Engineer: The target is the nucleic acid/nucleotide deaminase of a polymorphic toxin system from Actinocrispum wychmicini.

Target sequence: MSASITNSHGDSYPPQAAGLVENLPQRVTPSAQERTVGVTRIGDRVLPPIMSGYDPVFSELACRRLAAIGIDPAMLKSHVEVKLAALMIDTGQTQATVAINYTPCGFEVRRFAPDTCHRVLDDMLPPGYTLTVYGTTQDNAPFEWTYGRRNG

Starting minibinder: QRPDYAFINVMVFDSETGKLVYQDTINALADPKLERKARAHARRVKRKLGIEDSEDYTVEVTIFRLN

Computed backbone of the complex, before any changes:
């Protein structure tokens, strides 16, 4: 029973993320203002990396989806997971996995943080849509979480 | 009618070691200008890194259409 795989930077990911993590950069250090990078699989296809930061195509798509559920899009529209979720919805891709060189925002926060990826993605995804996120924690442990409402 | 989305990824490798040293992906609608956008993105990355004429780095450009 495998617990993790480790990429060339020493970062630990779930074994299910094999094939996605080899080209991820080192885990984000928040004080260094580094970009989160996500490598996505849909079906048999691995997409080019999605980068954190404002992108006029995906961030505006995300902005509309966040506003529709009553969430201020200012911060989240630039997050990898949120941009990917918006893309999934707009294109009808009901299943995706992504490996990121971080964890979803809000997961490692000790206090309640309602406008974070970890709290918002379940509401954002329509029924029948699921997004599995693989990541690596600040303690170098593999992270896995599946977002979505399973009524589909 | 669904938009046709595309990704333009530029990767920069150290020519001697083959190690990835930089990458940047931009997103676009897939339209007839997509290849021109990809070349422009590659030029911007080369200029940002100061490697327009360098043989020390290898630059690869990938266009991926979602549909």
């Amino acid at each position: 029973m495998s617990a993790s795989i480790t990429n060339s930077h020493g970062d630990s990911y779930p074994p299910q993320a094999a094939g996605l993590v080899e080209n991820l950069p080192q885990r984000v250090t928040p004080s260094a203002q580094e970009r989160t990078v996500g490598v996505t699989r849909i079906g048999d296809r691995v997409l080019p990396p999605i980068m954190s930061g404002y992108d006029p195509v995906f961030s505006e798509l995300a902005c509309r989806r966040l506003a529709a559920i009553g969430i201020d899009p200012a911060m989240l529209k630039s997050h990898v997971e949120v941009k990917l979720a918006a893309l999934m919805i707009d294109t009808g891709q009901t299943q995706a996995t992504v490996a990121i060189n971080y964890t979803p925002c809000g997961f490692e926060v000790r206090r309640f943080a309602p406008d974070t990826c970890h709290r918002v993605l379940d509401d954002m995804l329509p029924p029948g849509y699921t997004l599995t996120v693989y990541g690596t924690t600040q303690d170098n442990a593999p992270f896995e979480w599946t977002y979505g409402r399973r009524n589909g | 009618q669904r938009p046709d989305y595309a990704f333009i990824n530029v990767m920069v490798f150290d020519s001697e070691t083959g190690k990835l040293v930089y990458q940047d992906t931009i997103n676009a609608l897939a339209d007839p200008k997509l290849e021109r956008k990809a070349r422009a993105h590659a030029r911007r990355v080369k200029r940002k890194l100061g490697i327009e004429d360098s043989e020390d780095y290898t630059v690869e450009v990938t266009i991926f259409r979602l549909n």

Analyst: All structures and binding effects discussed here are computed predictions, not measurements.

Engineer: With the starting design as the reference, how does N27R change affinity for the target?

Analyst: It probably leaves it about unchanged, so the reference stays. On the binder's second strand, N27 hydrogen-bonds to target D55 and rests against D55 and F58. Arginine instead forms a salt bridge with target D90, and the binder shifts. Binder F7 gains target L87 and T91, while binder Y5 loses V57, F58 and L87. The gains and losses may cancel.

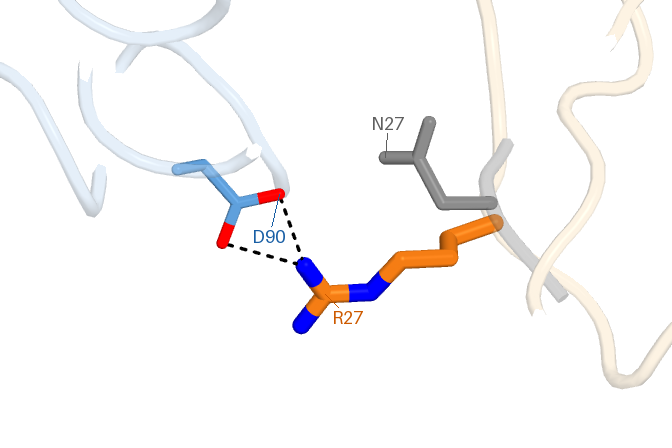
N27R near target D90, with the old binder laid onto the new pose, the old side chain gray, the new one orange and the target blue. Only one of the repeated predictions is pictured each time, with dashes for its possible hydrogen bonds; the text counts only contacts that most of the models share.

Engineer: Could Y5W/F7Y weaken the interaction with the target?

Analyst: Yes, it likely weakens it. Both residues sit on the binder's first strand. Y5 lies against target V57, F58, L87, D90 and T91 and hydrogen-bonds to D90, while F7 meets target L47, P48, I50 and F58. The variant cannot be placed reliably. Extra bulk or polarity may fit poorly, but neither replacement can be blamed alone.

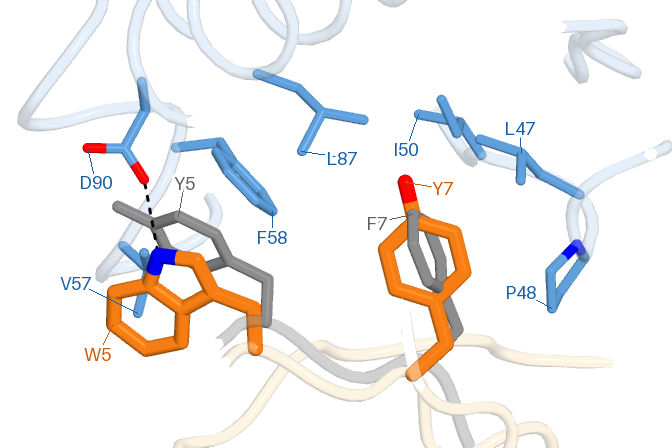
Y5W/F7Y with target L47, P48, I50, V57, F58, L87 and D90.

Engineer: Does the Y5L/R65K variant lose affinity for the target?

Analyst: Yes, a loss is predicted, and its bound arrangement is uncertain. Leucine lacks tyrosine's ring and the hydroxyl that can bond to target D90. Binder R65, on the third strand, bonds to target R45 through its backbone, which lysine could also do. That makes position 5 the likelier cause, though this trial doesn't separate them.

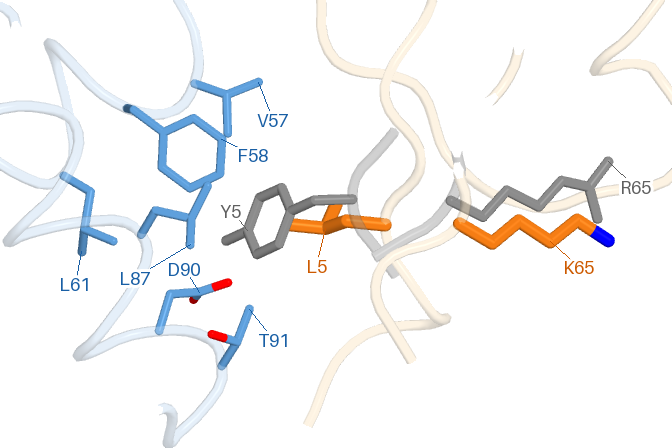
Y5L/R65K with target V57, F58, L61, L87, D90 and T91.

Engineer: Does Y5I alone reduce how well the binder holds onto the target?

Analyst: Yes, the predicted hold is reduced. There is no dependable pose from which to read new contacts, but this trial isolates binder position 5. Isoleucine is hydrophobic yet fails to stand in for tyrosine, suggesting that the ring, the hydrogen bond to target D90, or both matter.

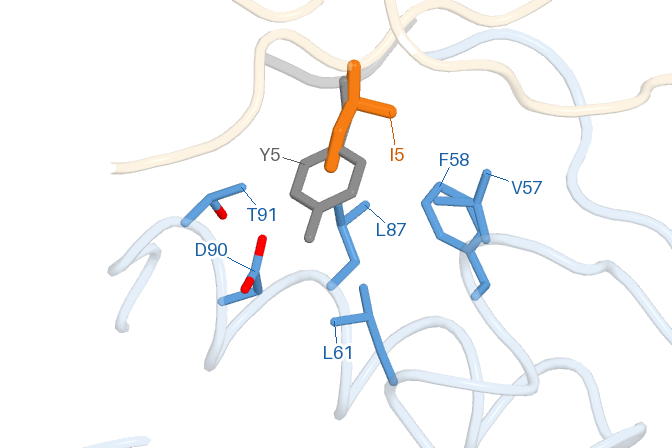
Y5I with target V57, F58, L61, L87, D90 and T91.

Engineer: Tell me if Y5M/A28L compromises binding.

Analyst: Yes, modelled binding is compromised, and the binder's placement is again unclear. Methionine is flexible, but cannot reproduce tyrosine's bond to target D90. Binder A28, on the second strand, only grazes target V57. The result fits a need for Y5, although A28L may contribute.

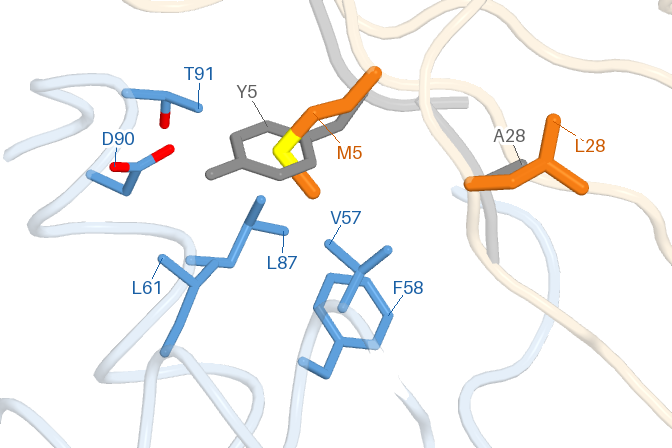
Y5M/A28L with target V57, F58, L61, L87, D90 and T91.

Engineer: Explain how A28I changes binding to the target.

Analyst: It should leave binding about as is. Like alanine, isoleucine only brushes target V57, so the added hydrophobic surface apparently finds little to cover. The starting design remains the reference.

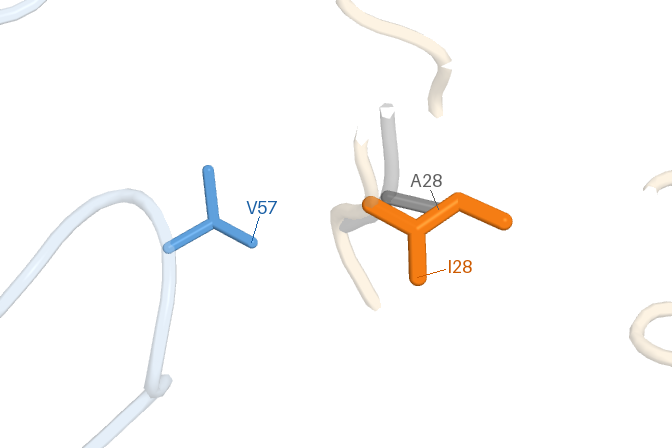
A28I beside target V57.

Engineer: How does T25S/N67S change affinity for the target?

Analyst: It probably raises it, and this variant becomes the reference. On the binder's second strand, S25 keeps threonine's hydrogen bond to the backbone of target P49 and now also nestles against P49 and M51. Dropping a methyl group may allow a closer fit. The binder's last residue, 67, hardly reaches the target before or after, but the two effects aren't separated. Elsewhere, binder L20 gains target N23, binder N27 loses a hydrogen bond to D55, and binder L66 loses its links to R45 and L47.

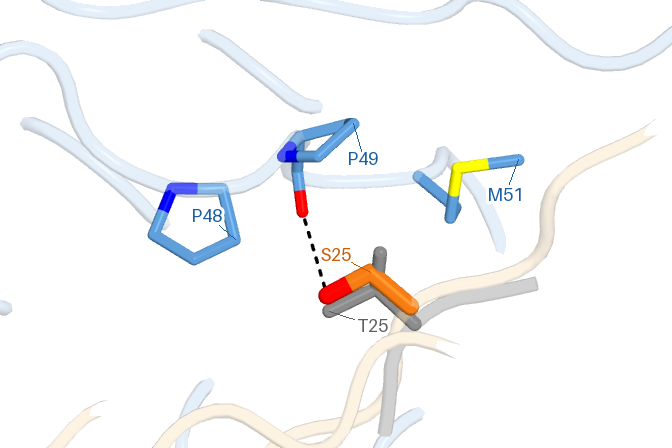
T25S with target P48, P49 and M51.

Engineer: Could N9W/R36D weaken the interaction with the target?

Analyst: Unlikely; it should strengthen it, and both replacements join the reference. On the binder's first strand, N9 touches only target P49, whereas tryptophan covers P48 and P49. Aromatic rings often stack well on proline, a plausible source of the gain. Binder L66 also recovers target R45 and L47. Position 36, in the binder's helix, makes no lasting target contact either way, though an indirect effect of reversing its charge remains possible.

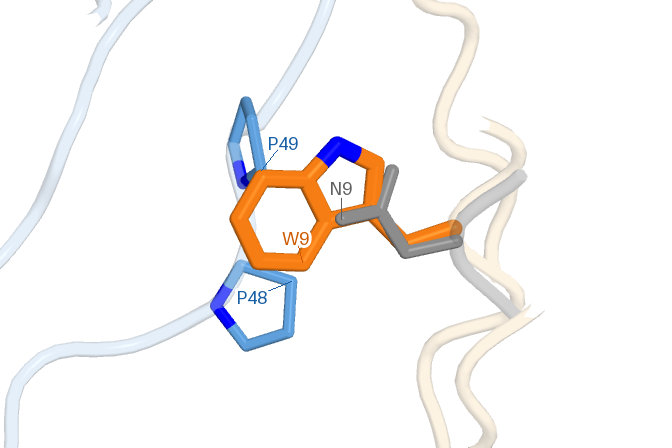
N9W with target P48 and P49.

Engineer: Does the S25V variant lose affinity for the target?

Analyst: Yes, a large loss is predicted. Valine has no hydroxyl to bond to the backbone of target P49, and it leaves P49 and M51 for F58 as the binder moves. Binder F7 picks up contacts, but binder Y5 loses target V57, F58 and L61. Since the similarly shaped threonine makes the bond, the missing hydroxyl is the likely problem.

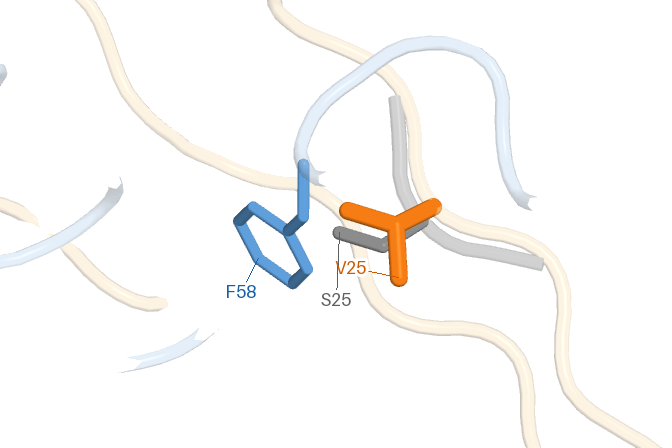
S25V near target F58, with the old binder laid onto the new pose.

Engineer: Does S25L reduce how well the binder holds onto the target?

Analyst: Yes, the modelled hold is greatly reduced. Leucine also gives up the bond to target P49, settling against V57 and F58. The binder shifts, and its Y5 loses the same partners as in the previous trial. A new bond from binder W9 to the P49 backbone apparently cannot compensate.

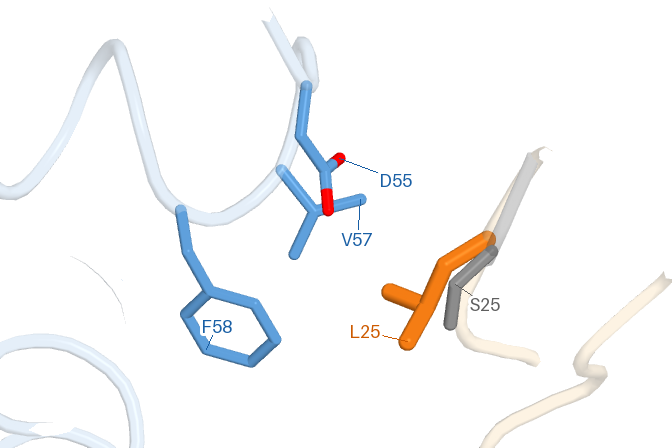
S25L near target D55, V57 and F58, with the old binder laid onto the new pose.

Engineer: Tell me if F7A/L66F compromises binding.

Analyst: Yes, predicted binding is severely compromised. Binder F7 spans target L47, P48, I50 and F58, while alanine reaches only P48. In the binder's terminal loop, F66 keeps leucine's contacts with target L47 and L87 and adds F58, but loses the backbone bond to R45. A ring at 66 seems unable to make up for the one removed at 7, though either replacement could do harm.

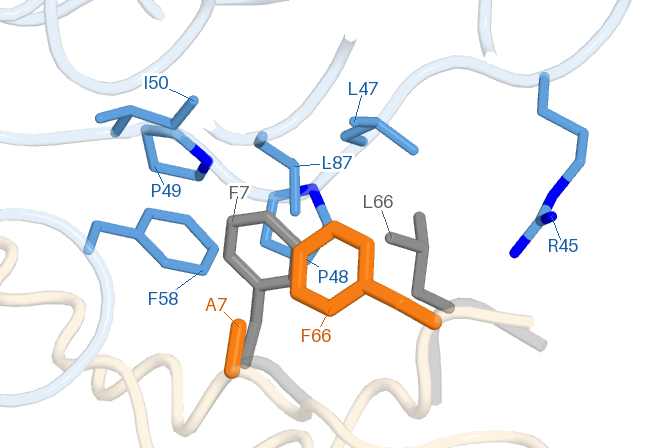
F7A/L66F with target R45, L47, P48, P49, I50, F58 and L87.

Engineer: Explain briefly how F7E changes binding to the target.

Analyst: It is expected to erode binding sharply, and no trustworthy bound arrangement emerges. Binder F7 occupies a nonpolar patch formed by target L47, P48, I50 and F58. Glutamate there would presumably have to shed water with no opposite charge to pair with.

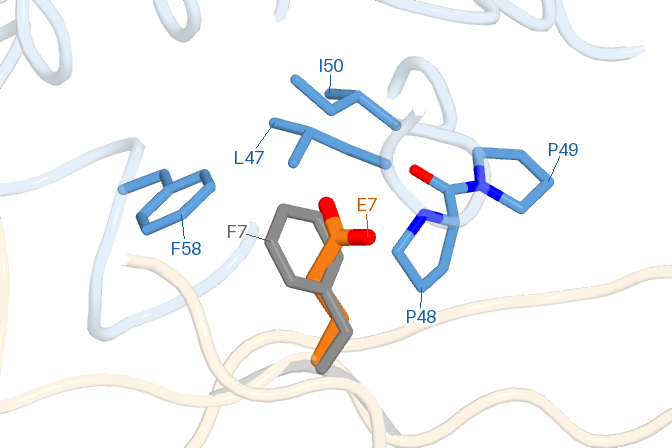
F7E laid onto the earlier design's pose, with target L47, P48, P49, I50 and F58.

Engineer: How does F64I change affinity for the target?

Analyst: It probably lowers it. On the binder's third strand, F64 lies across target R45, L47 and P48. Isoleucine retains only P48, apparently lacking the reach of the broad ring.

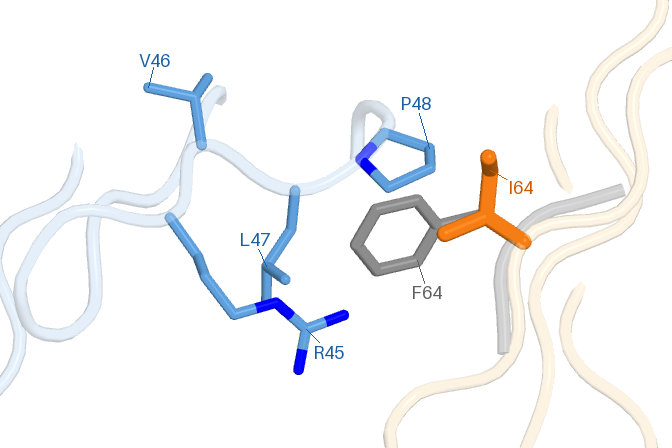
F64I with target R45, V46, L47 and P48.

Engineer: Could Q23I/N27Y weaken the interaction with the target?

Analyst: Yes, it is predicted to weaken it greatly. On the binder's second strand, position 23 trades a hydrogen bond to the backbone of target N23 for contact with P49 and M51. Binder Y27 adds target I50 and V57 to D55 and F58, but loses the bond from its own backbone to D55. Binder Y5 also loses target L61, L87 and T91. The bulky new ring may displace Y5, though Q23I could share responsibility.

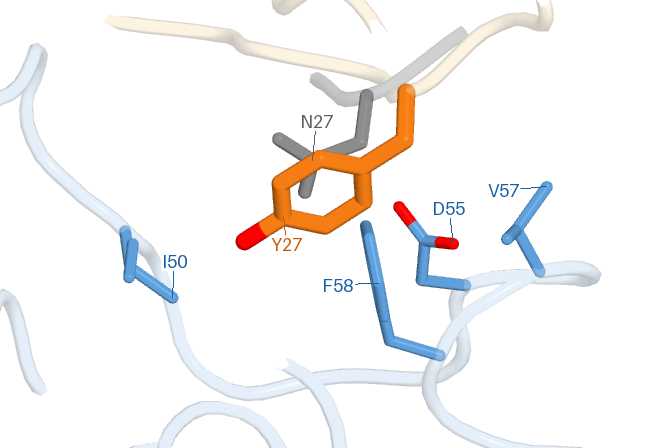
N27Y with target I50, D55, V57 and F58.

Engineer: Does the F7R variant lose affinity for the target?

Analyst: Yes, computed affinity falls steeply, and the new contacts are uncertain. With both charges faring badly at binder position 7, the patch around target L47, I50 and F58 appears to need a hydrophobic partner.

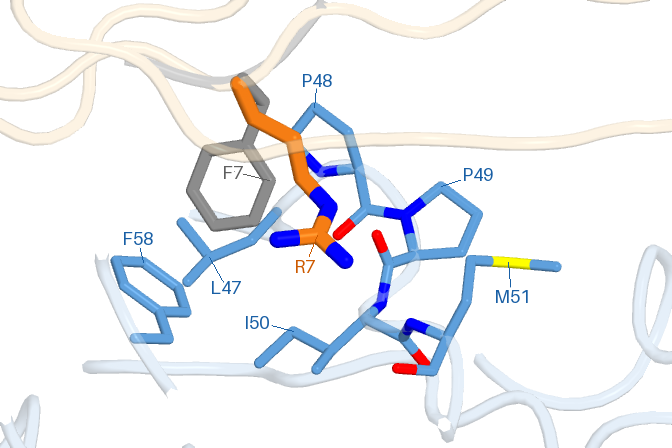
F7R laid onto the earlier design's pose, with target L47, P48, P49, I50, M51 and F58.

Engineer: Does F64L reduce how well the binder holds onto the target?

Analyst: Yes, the expected hold is reduced. Like isoleucine, leucine keeps target P48 but loses R45 and L47, and binder S25 also slips off target M51. Two differently branched side chains fall short in much the same way, which points to the ring's size and flat face.

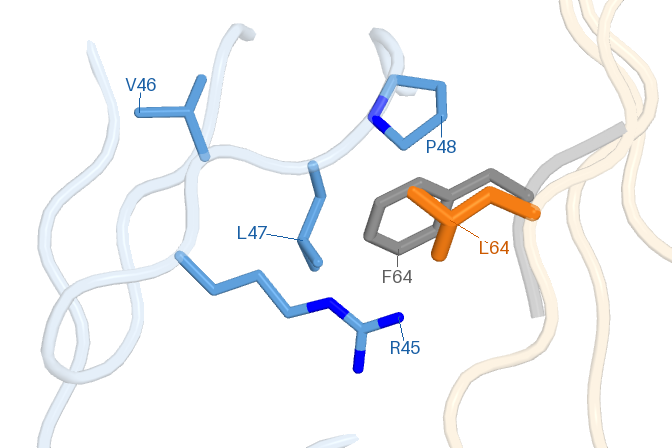
F64L with target R45, V46, L47 and P48.

Engineer: Tell me if N27L compromises binding.

Analyst: It doesn't; predicted binding is much stronger, making this the new reference. Binder N27 rests against target D55 and F58. Leucine preserves the backbone hydrogen bond to D55 while fitting against V57, F58 and L87, a hydrophobic group that plausibly suits it better than an amide. Binder R2 gains a bond to the backbone of target T91, binder F7 reaches L87, and binder I26 meets D55. These gains seem to outweigh binder Y5 losing target F58 and L61, and binder S25 losing M51.

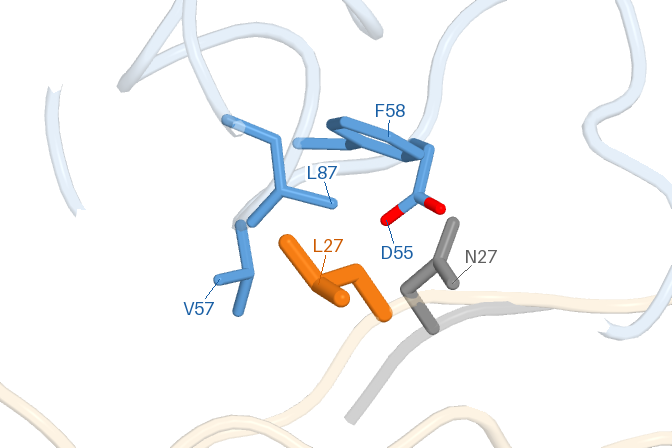
N27L with target D55, V57, F58 and L87.

Engineer: Explain how L27R changes binding to the target.

Analyst: It erodes modelled binding severely. Arginine abandons target V57, F58 and L87 for a salt bridge with D90, and the backbone bond to D55 goes too. The binder shifts, its R2 losing target T91 and its Y5 losing L87, despite new contacts for its F7 and W9. Arginine roughly matches asparagine in the first trial, but its salt bridge seems a poor exchange for leucine's fit.

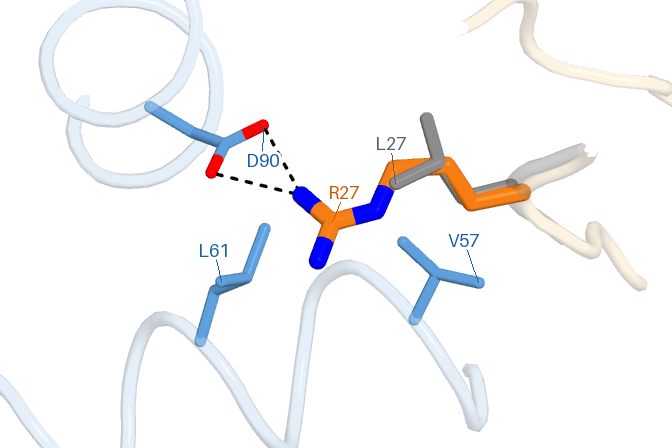
L27R near target V57, L61 and D90, with the old binder laid onto the new pose.

Engineer: Which design is best overall?

Analyst: The one carrying N9W/T25S/N27L/R36D/N67S. It is predicted to bind far better than the start, with a confidently modelled interface.

Final sequence: QRPDYAFIWVMVFDSETGKLVYQDSILALADPKLEDKARAHARRVKRKLGIEDSEDYTVEVTIFRLS

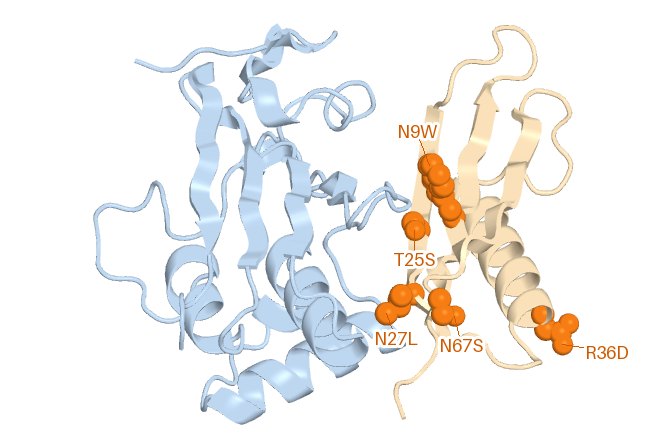
The whole final complex, with the target pale blue, the binder pale orange and the side chains that differ from the start as orange spheres.

Engineer: What does this target want from a binder?

Analyst: The predictions favor strands that cover two neighboring, largely hydrophobic areas of the target: the L47 to I50 loop and the helical surface of V57, F58 and L87. On the binder, phenylalanine at 7 bridges them, and leucine at 27 fits the helical side, giving the clearest gain from a single replacement. Phenylalanine at 64 and tryptophan at 9 cover the loop, although W9 is only assessed together with R36D.

They also favor polar anchors around that core: binder Y5 bonding to target D90, and a small hydroxyl-bearing residue at binder 25 bonding to the P49 backbone. The model retains a salt bridge from binder D24 to target R35, and backbone bonds from binder R65 and L66 to target R45.

On the binder, the predictions argue against replacing Y5, putting a charge at 7, using valine or leucine at 25, swapping the ring at 64 for a branched chain, or trading L27 for arginine. Extra bulk at 28 brings no evident benefit, and new contacts seem to help most when the existing anchors survive.